# Antibody Fv substitutions against Alba

The target is the DNA/RNA-binding protein Alba from a Candidatus Bathyarchaeota archaeon.

Target sequence: MGSQLDTIKVGKKEVWAYVTACITSFNSGCKELTIRARGDAISKAVDVVNSLERSFLKKIDIKDIKISSDELEDGDKKIWKSAIEIRIAIS

Starting Fv, numbered sequentially along each chain: VH: QVQLQESGPGLVKPSETLSLTCTVSGGPIDRFFWSWIRQPPGKGLEWIGYILFKEIIQYNPSLKSRVTISVDTAKNQFSLNLNSVTAADTAVYYCARIPYGPPDYIKKNANKNVWGQGTPVTVSS VL: DIVMTQSPLSLPVTPGEPASMSCRSSQSPLLFKGFIYLDWYLQKPGQSPQLLIYLASNRASGVSDRFSGSGSGTNFTLKISRVEAEDVGVYYCMQSSVLPHTFGPGTKVDIK

A model of the two together, with the target as the first chain:
């Protein structure tokens, strides 16, 4: 069965792909999504939310924005990357 | 240029599973919505569903309990499985690349709308 | 579901003359502000559908400027300014604003 996730992890794909993922989740009945990104992808995650808020027919409500620091491994080193979670809902 | 070709059995027995494959040539299978549409004899078109990036999947609610669409990137193919078929599932089945998304994306990519030739499937004993 | 209807279901035409056909949706096929997710396809005899018009009024690449799409709200029109013999086939409108994506029943265009 086809199902949609309630969390969209923004990575290397273009903004349009993540906007479309959001639209397909909302069209399948999802009312709320979490947009998560790390490092350089944080700007893209904000772009995704702003694109929806500007142009999507249904009103987008930004419920919560969280920033954090994720511990990751890069080879044999540990590094920290900035992260964001943006929780959005349609009304 | 990108070409799509449906393949699979033309005759399926009632209650069995209809399995079709669409082979994509002339370009990679990523970045687009890959769709299945069917046309019963003498009737109009019915959207079955689509898949993007192997994981963004939507089905017609009327078929959702019986249908699966999947992608095999190694073979550059996407597939349709429709369980528990009846005579009502007799149709020509089309695969298609139908760009979908925000308006600017559609305008940029509308020229990439392409359909396979269609494959007739009959459900009969 | 958005129900799509088309009229007329059969449209006999004379080459050289204009033709017009209508599509109606049970609710407006808007998904993004200012953008109507309404497409027109032509299925010529024995062929698969081909895209003519997308987003209500944009011609697809390679489609003659004899074809134009228009409309707003729930009413949409496809016009052919001067009919040619190769325009024969079934014309479908399709909405993609909500699931399931739905097609109209088609307008069959034939030479008189």
């Amino acid at each position: 069965m086809g199902s949609q996730l309630d969390t969209i992890k923004v990575g290397k794909k273009e903004v349009w792909a993540y906007v479309t993922a959001c639209i397909t989740s909302f069209n399948s009945g999802c009312k709320e999504l979490t947009i998560r990104a790390r490092g350089d992808a944080i700007s893209k995650a904000v772009d995704v939310v702003n694109s929806l808020e500007r142009s999507f027919l249904k009103k987008i409500d930004i419920k919560d924005i969280k920033i954090s620091s994720d511990e990751l491994e890069d080879g044999d080193k540990k590094i920290w990357k900035s992260a964001i979670e943006i929780r959005i809902a349609i009304s | 240029q990108v070409q799509l070709q449906e393949s699979g059995p033309g005759l399926v027995k009632p209650s069995e599973t209809l399995s079709l494959t669409c082979t994509v040539s002339g370009g990679p299978i990523d970045r687009f919505f890959w769709s299945w549409i069917r046309q019963p004899p003498g009737k109009g078109l019915e959207w079955i569903g689509y898949i993007l990036f192997k994981e963004i999947i939507q089905y017609n609610p009327s078929l959702k309990s019986r249908v699966t669409i999947s992608v095999d990137t190694a073979k550059n193919q996407f597939s349709l499985n429709l369980n528990s078929v009846t005579a009502a599932d007799t149709a020509v089945y089309y695969c298609a690349r139908i760009p979908y998304g925000p308006p600017d994306y559609i305008k940029k990519n509308a020229n990439k709308n392409v359909w396979g030739q269609g494959t007739p499937v009959t459900v009969s004993s | 579901d958005i129900v799509m209807t088309q009229s007329p279901l059969s449209l006999p035409v004379t080459p050289g003359e204009p033709a017009s056909m209508s599509c109606r949706s049970s609710q407006s096929p808007l998904l993004f502000k200012g953008f109507i997710y309404l497409d027109w396809y032509l299925q010529k005899p024995g062929q698969s559908p081909q895209l003519l018009i997308y987003l209500a009024s944009n011609r697809a690449s390679g489609v003659s400027d004899r074809f134009s799409g228009s409309g707003s709200g729930t009413n949409f029109t496809l016009k052919i300014s001067r009919v040619e013999a190769e325009d024969v086939g079934v014309y479908y409108c399709m909405q993609s604003s909500v699931l399931p994506h739905t097609f109209g029943p088609g307008t069959k265009v034939d030479i008189k």

All structures and binding effects described here are computed predictions, not measurements.

## Step 1: VH I57T

Q: VH I57, in CDR-H2, grazes target G2. What happens when it becomes a small, polar threonine?

A: The variant ranks far lower than the starting design, which remains the template, meaning the best design so far. No reliable binding pose emerges. So faint a contact does not explain so large a drop.

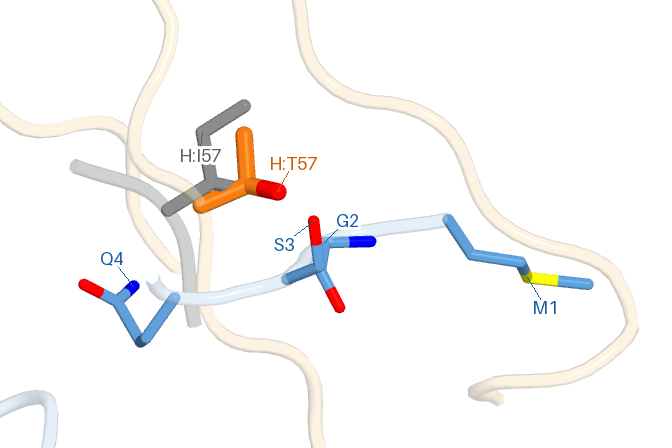
VH I57T, overlaid on the template's pose, near target G2, S3 and Q4, with the old side chain gray, the new one orange and target residues blue. Dashes in these pictures mark polar contacts in a single prediction; the text goes by what most predictions agree on, which may be fewer bonds.

## Step 2: VH F33R and Y100D

Q: VH F33 in CDR-H1 packs against T20 on a target helix, and VH Y100 in CDR-H3 brushes the same residue. How do two charged replacements fare?

A: They rank far lower and are dropped. The model cannot place this variant with confidence. Burying charges beside T20 may be costly, though the two effects cannot be separated.

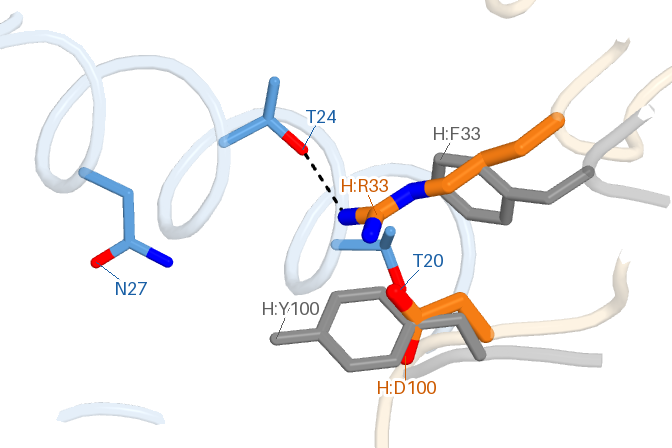
VH F33R and Y100D with target T20, T24 and N27.

## Step 3: VH F53Y and VL L31F

Q: VH F53 in CDR-H2 rests on target K13 and A17. VL L31 in CDR-L1 packs against target I23 and shares a backbone hydrogen bond with target L57. What does enlarging both do?

A: The pair ranks far lower, so the template stands. The pose is uncertain. Either the added hydroxyl or the new ring could disturb the fit.

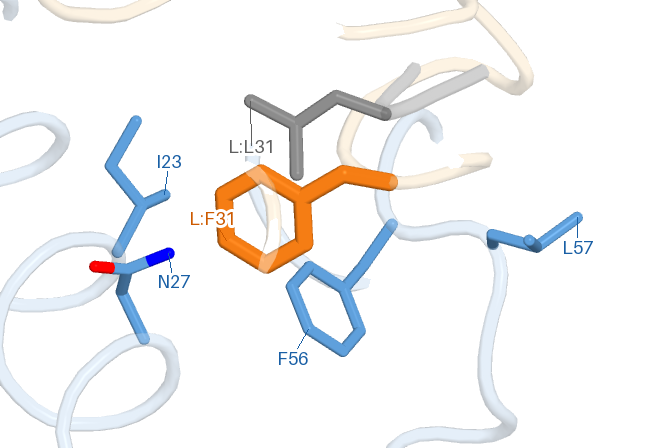
VL L31F with target I23, N27, F56 and L57.

## Step 4: VH Q58L and VL L31I

Q: VH Q58 in CDR-H2 lightly touches target T24 and S28, while VL L31 meets target I23 and L57. What follows from a nonpolar leucine at the first position and leucine's isomer at the second?

A: The result ranks lower and is set aside, with no dependable pose. Isoleucine branches closer to the backbone and may fit differently, but losing the glutamine amide could matter just as much.

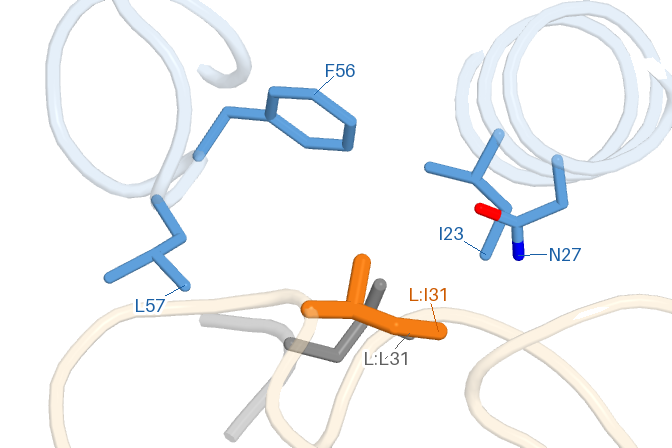
VL L31I with target I23, N27, F56 and L57.

## Step 5: VH F33Y

Q: The ring of VH F33 lies against target T20. What does adding a hydroxyl do?

A: This design ranks higher and becomes the template. VH Y33 makes only light contact with target W16, A17, T20 and A21. Elsewhere, VH Q58 gains a hydrogen bond to the backbone of target Q4, VH Y59 packs against Q4, and VH P61 meets target G2. The benefit may therefore come from a small reseating of VH more than from the tyrosine's own contacts.

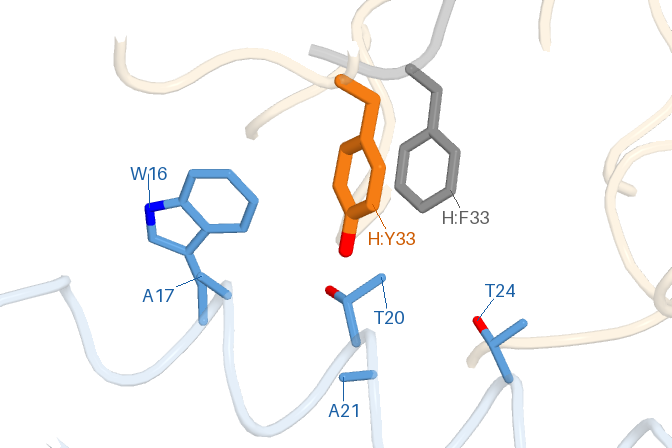
VH F33Y with target W16, A17, T20, A21 and T24.

## Step 6: VH F53Y and VL L31V

Q: In the new template, VH F53 packs against target K13, and VL L31 against target I23 and N27. How does tyrosine at the first position combine with a shorter valine at the second?

A: The combination ranks far lower and is discarded. The pose moves, and VH Y53 has no consistent target contact. VL V31 now meets target F56 and shares a backbone hydrogen bond with L57. VH Y33 gains packing on target W16, but VH I56 leaves target A21, and VH Q58 and Y59 leave target Q4. Leucine's shape may suit VL 31, although it is never replaced alone.

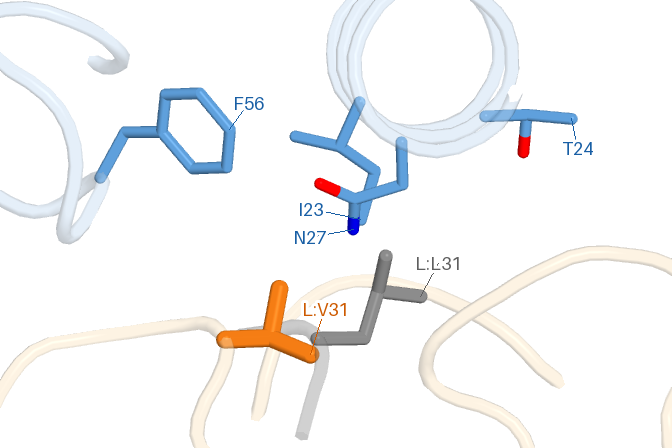
VL L31V with target I23, T24, N27 and F56.

## Step 7: VH L52D and G101T

Q: VH L52 in CDR-H2 skims target A17, and VH G101 in CDR-H3 skims target W16 and T20. What do aspartate and threonine bring?

A: They rank far lower, leaving the template as it is. No credible pose is found. A carboxylate may suit the nonpolar A17 poorly, or threonine may restrict a loop that relies on glycine's flexibility.

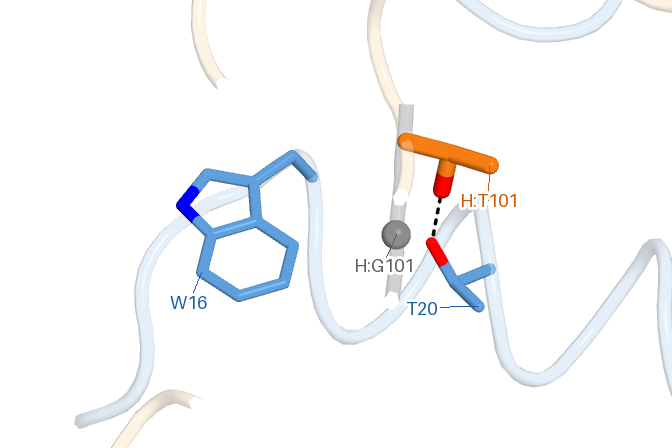
VH G101T with target W16 and T20.

## Step 8: VH I56W and Y100D

Q: VH I56 in CDR-H2 packs against target A21. VH Y100 now packs against target T20 and hydrogen-bonds to T24. What happens with a bulky tryptophan and a short aspartate in their places?

A: The design ranks far lower and is not kept. Its placement is unresolved. Tryptophan may crowd the helix. Both variants containing VH Y100D fall sharply, which suggests that the ring matters, though each carries a second substitution.

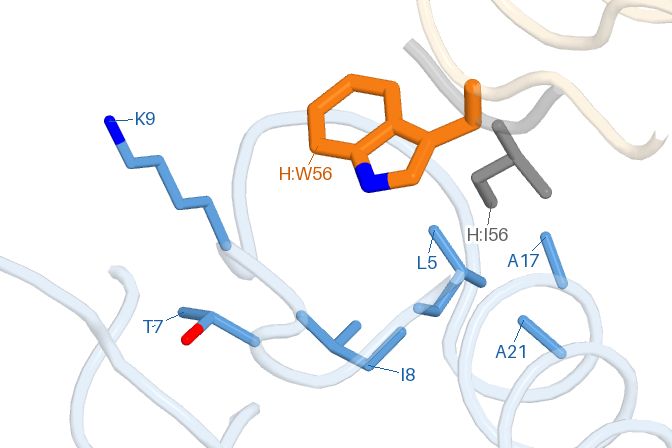
VH I56W, overlaid on the template's pose, with target L5, K9, A17 and A21.

## Step 9: VH F53L

Q: VH F53 lies against target K13, in a loop. How does a nonpolar side chain without a ring compare?

A: Leucine ranks lower, and phenylalanine stays. The Fv shifts, leaving VH L53 just grazing target N27. VL F32 gains packing on target W16, while the VH contacts with target A21 and Q4 disappear. With the neighboring residues unchanged, the ring seems to help hold this pose.

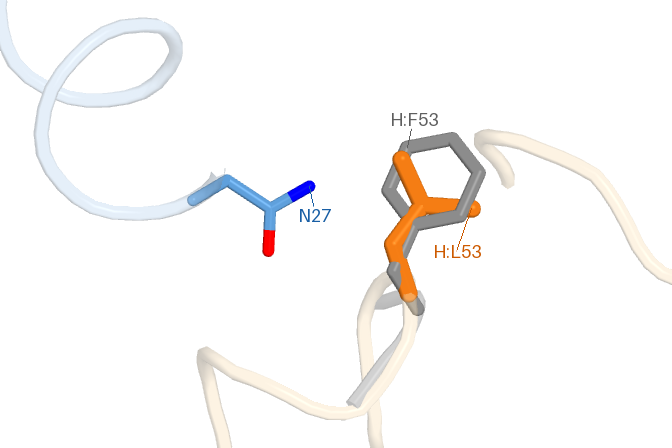
VH F53L near target N27, with the old binder overlaid on the new pose.

## Step 10: VL V98I and L99F

Q: In CDR-L3, VL V98 packs against target N27 and S28. VL L99 covers target G2, S3, T24 and S28, and its backbone hydrogen-bonds to S28. What does extra nonpolar bulk do here?

A: It ranks lower, so the template is unchanged. VL I98 only brushes target N27, and VL F99 has no lasting contact. VH Q58, Y59 and P61 also lose their hold on target Q4 and G2. The larger pair probably fits this part of the helix less closely.

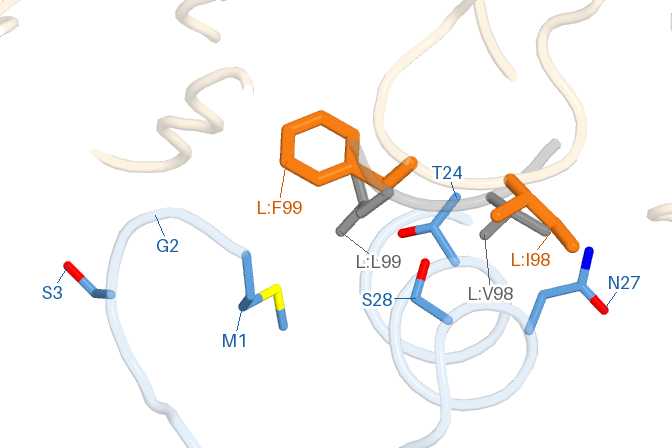
VL V98I and L99F with target G2, S3, T24, N27 and S28.

## Step 11: VH Y100F and VL F32Y

Q: VH Y100 packs against target T20 and hydrogen-bonds to T24. VL F32 in CDR-L1 sits among target V19, T20, I23 and S55. What comes of removing a hydroxyl from one ring and adding one to the other?

A: The pair ranks higher, and both substitutions enter the template. VH F100 gives up the T24 bond but stays on target T20. VL Y32 retains its packing and adds hydrogen bonds to the backbone and side chain of T20. A hydroxyl with good partners plausibly helps, but neither substitution is tested alone.

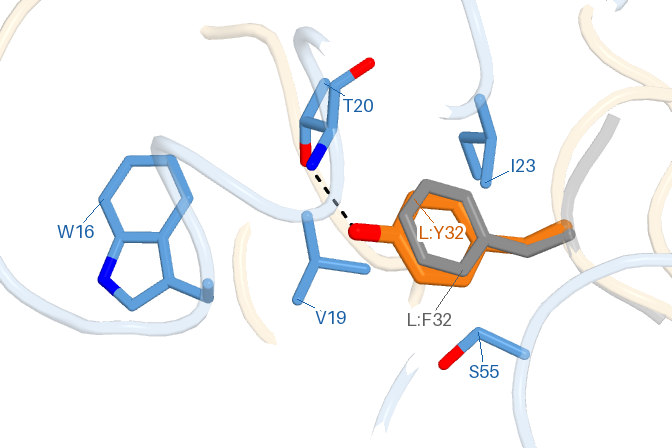
VL F32Y with target W16, V19, T20, I23 and S55.

## Step 12: VH Y105V and VL S97R

Q: VH Y105 in CDR-H3 packs against target W16, and the backbone of VL S97 in CDR-L3 hydrogen-bonds to target N27. What if the first shrinks and the second grows?

A: This variant ranks far lower and is left behind. The model settles on no trustworthy pose. Valine may cover too little of the broad tryptophan ring, or arginine may crowd the backbone bond.

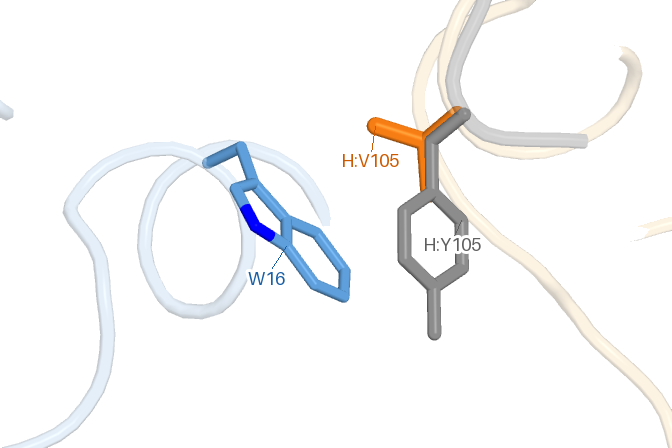
VH Y105V, overlaid on the template's pose, with target W16.

## Step 13: VL Y32F and K33D

Q: VL Y32 packs against target V19, T20, I23 and S55 and hydrogen-bonds to T20. Its neighbor VL K33 rests on target L57 and shares a backbone hydrogen bond with S55. What do hydroxyl removal and charge reversal do together?

A: Together they rank far lower, and neither is kept. The pose is in doubt. Phenylalanine cannot make the T20 bonds, yet earlier templates carry it and have a defined pose. That casts suspicion on aspartate, which lacks lysine's long nonpolar stem for packing on L57.

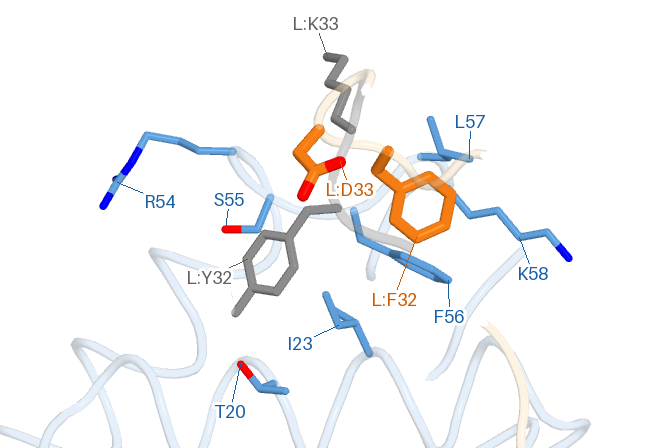
VL Y32F and K33D, overlaid on the template's pose, with target T20, I23, S55 and L57.

## Step 14: VL Y32Q

Q: VL Y32 both packs against the target helix and hydrogen-bonds to T20. How does glutamine, polar but ringless, compare?

A: Glutamine ranks far lower, so tyrosine remains. No convincing pose is obtained. Hydrogen-bonding ability alone seems insufficient, probably because a ring is needed to cover target V19 and I23.

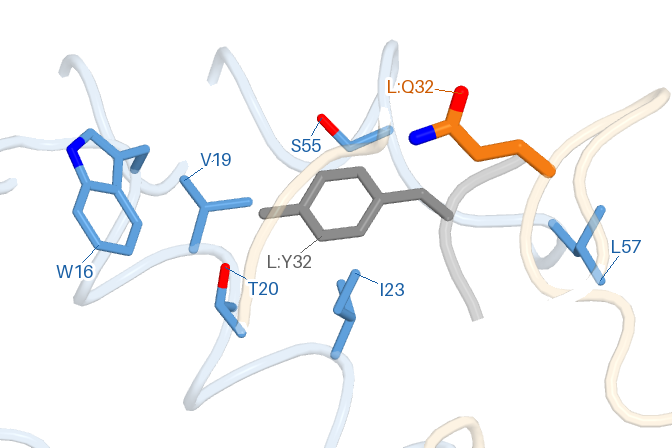
VL Y32Q, overlaid on the template's pose, with target V19, T20, I23 and S55.

## Step 15: VL L30R

Q: VL L30 in CDR-L1 packs against target L57, and its backbone hydrogen-bonds to target N27. What does arginine do here?

A: The substitution ranks far lower and is not carried forward. The backbone bond survives, but the L57 packing is lost, and VH P61 and VL L99 both leave target G2. The leucine-to-leucine contact likely supplies hydrophobic burial that a charged side chain cannot replace.

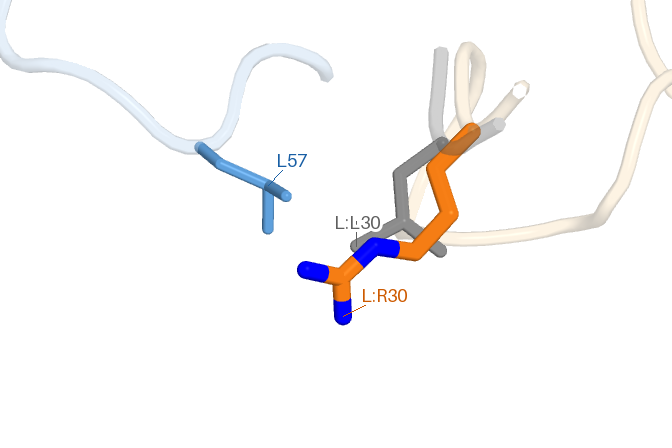
VL L30R with target L57.

## Step 16: VH L52F and F53G

Q: VH L52 grazes target A17, while VH F53 packs against target K13. What happens when the ring moves back one position and glycine takes its place?

A: This design ranks higher and takes over as the template. VH F52 packs against target K13, W16 and A17, and its backbone hydrogen-bonds to K13, which VH G53 only brushes. VH E55 and I56 gain packing on K13, and E55 forms a salt bridge with it. The salt bridge between VH R31 and target E14 is lost. Glycine may make room for the relocated ring. Since VH F53L alone ranks lower, the two substitutions probably cooperate.

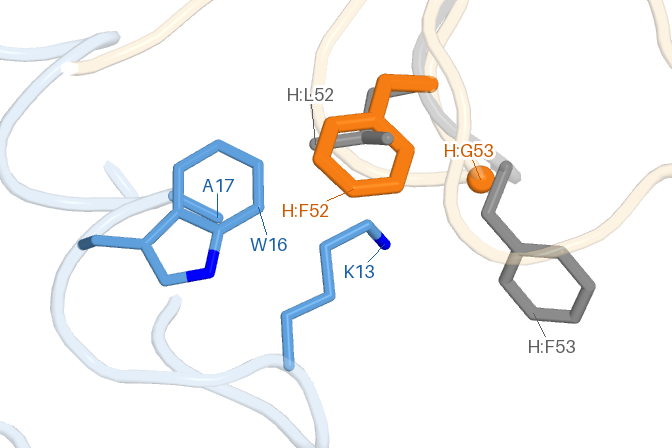
VH L52F and F53G with target K13, W16 and A17.

## The final design

The best design overall comes from step 16. It carries VH F33Y, L52F, F53G and Y100F, together with VL F32Y. It ranks far higher than the start, and its interface is predicted with confidence.

Final sequence: VH: QVQLQESGPGLVKPSETLSLTCTVSGGPIDRFYWSWIRQPPGKGLEWIGYIFGKEIIQYNPSLKSRVTISVDTAKNQFSLNLNSVTAADTAVYYCARIPFGPPDYIKKNANKNVWGQGTPVTVSS VL: DIVMTQSPLSLPVTPGEPASMSCRSSQSPLLYKGFIYLDWYLQKPGQSPQLLIYLASNRASGVSDRFSGSGSGTNFTLKISRVEAEDVGVYYCMQSSVLPHTFGPGTKVDIK

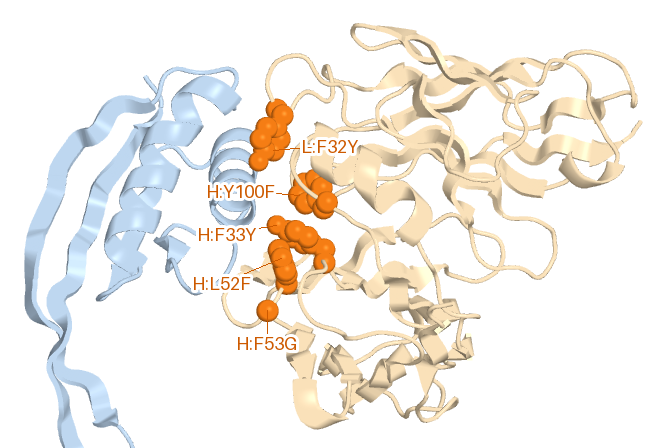
The final complex, with the target pale blue, the binder pale orange and the side chains that differ from the start as orange spheres.

## What this target wants

The predictions favor aromatic and nonpolar side chains along the target helix from W16 to S28. VH F52, P102 and Y105 cover target W16, and VH F100 meets T20. VL Y32 combines a ring against target V19 and I23 with hydrogen bonds to T20. Tyrosine is preferred at VH 33, perhaps indirectly.

Around target K13, the modelled interface favors phenylalanine at VH 52 paired with glycine at 53, supported by an acidic E55 and a nonpolar I56. Near target I23 and L57, it favors leucines at VL 30 and 31 and the long side chain of VL K33. VL V98 and L99 fit beside target S28, while backbone hydrogen bonds tie VL to target N27, S28 and S55.

The predictions disfavor replacing VL L30 with arginine, VL Y32 with glutamine or VH I57 with threonine. Evidence from paired substitutions also argues, less firmly, against new charges facing target A17 and T20, and against extra bulk at VH 56 or VL 98 and 99.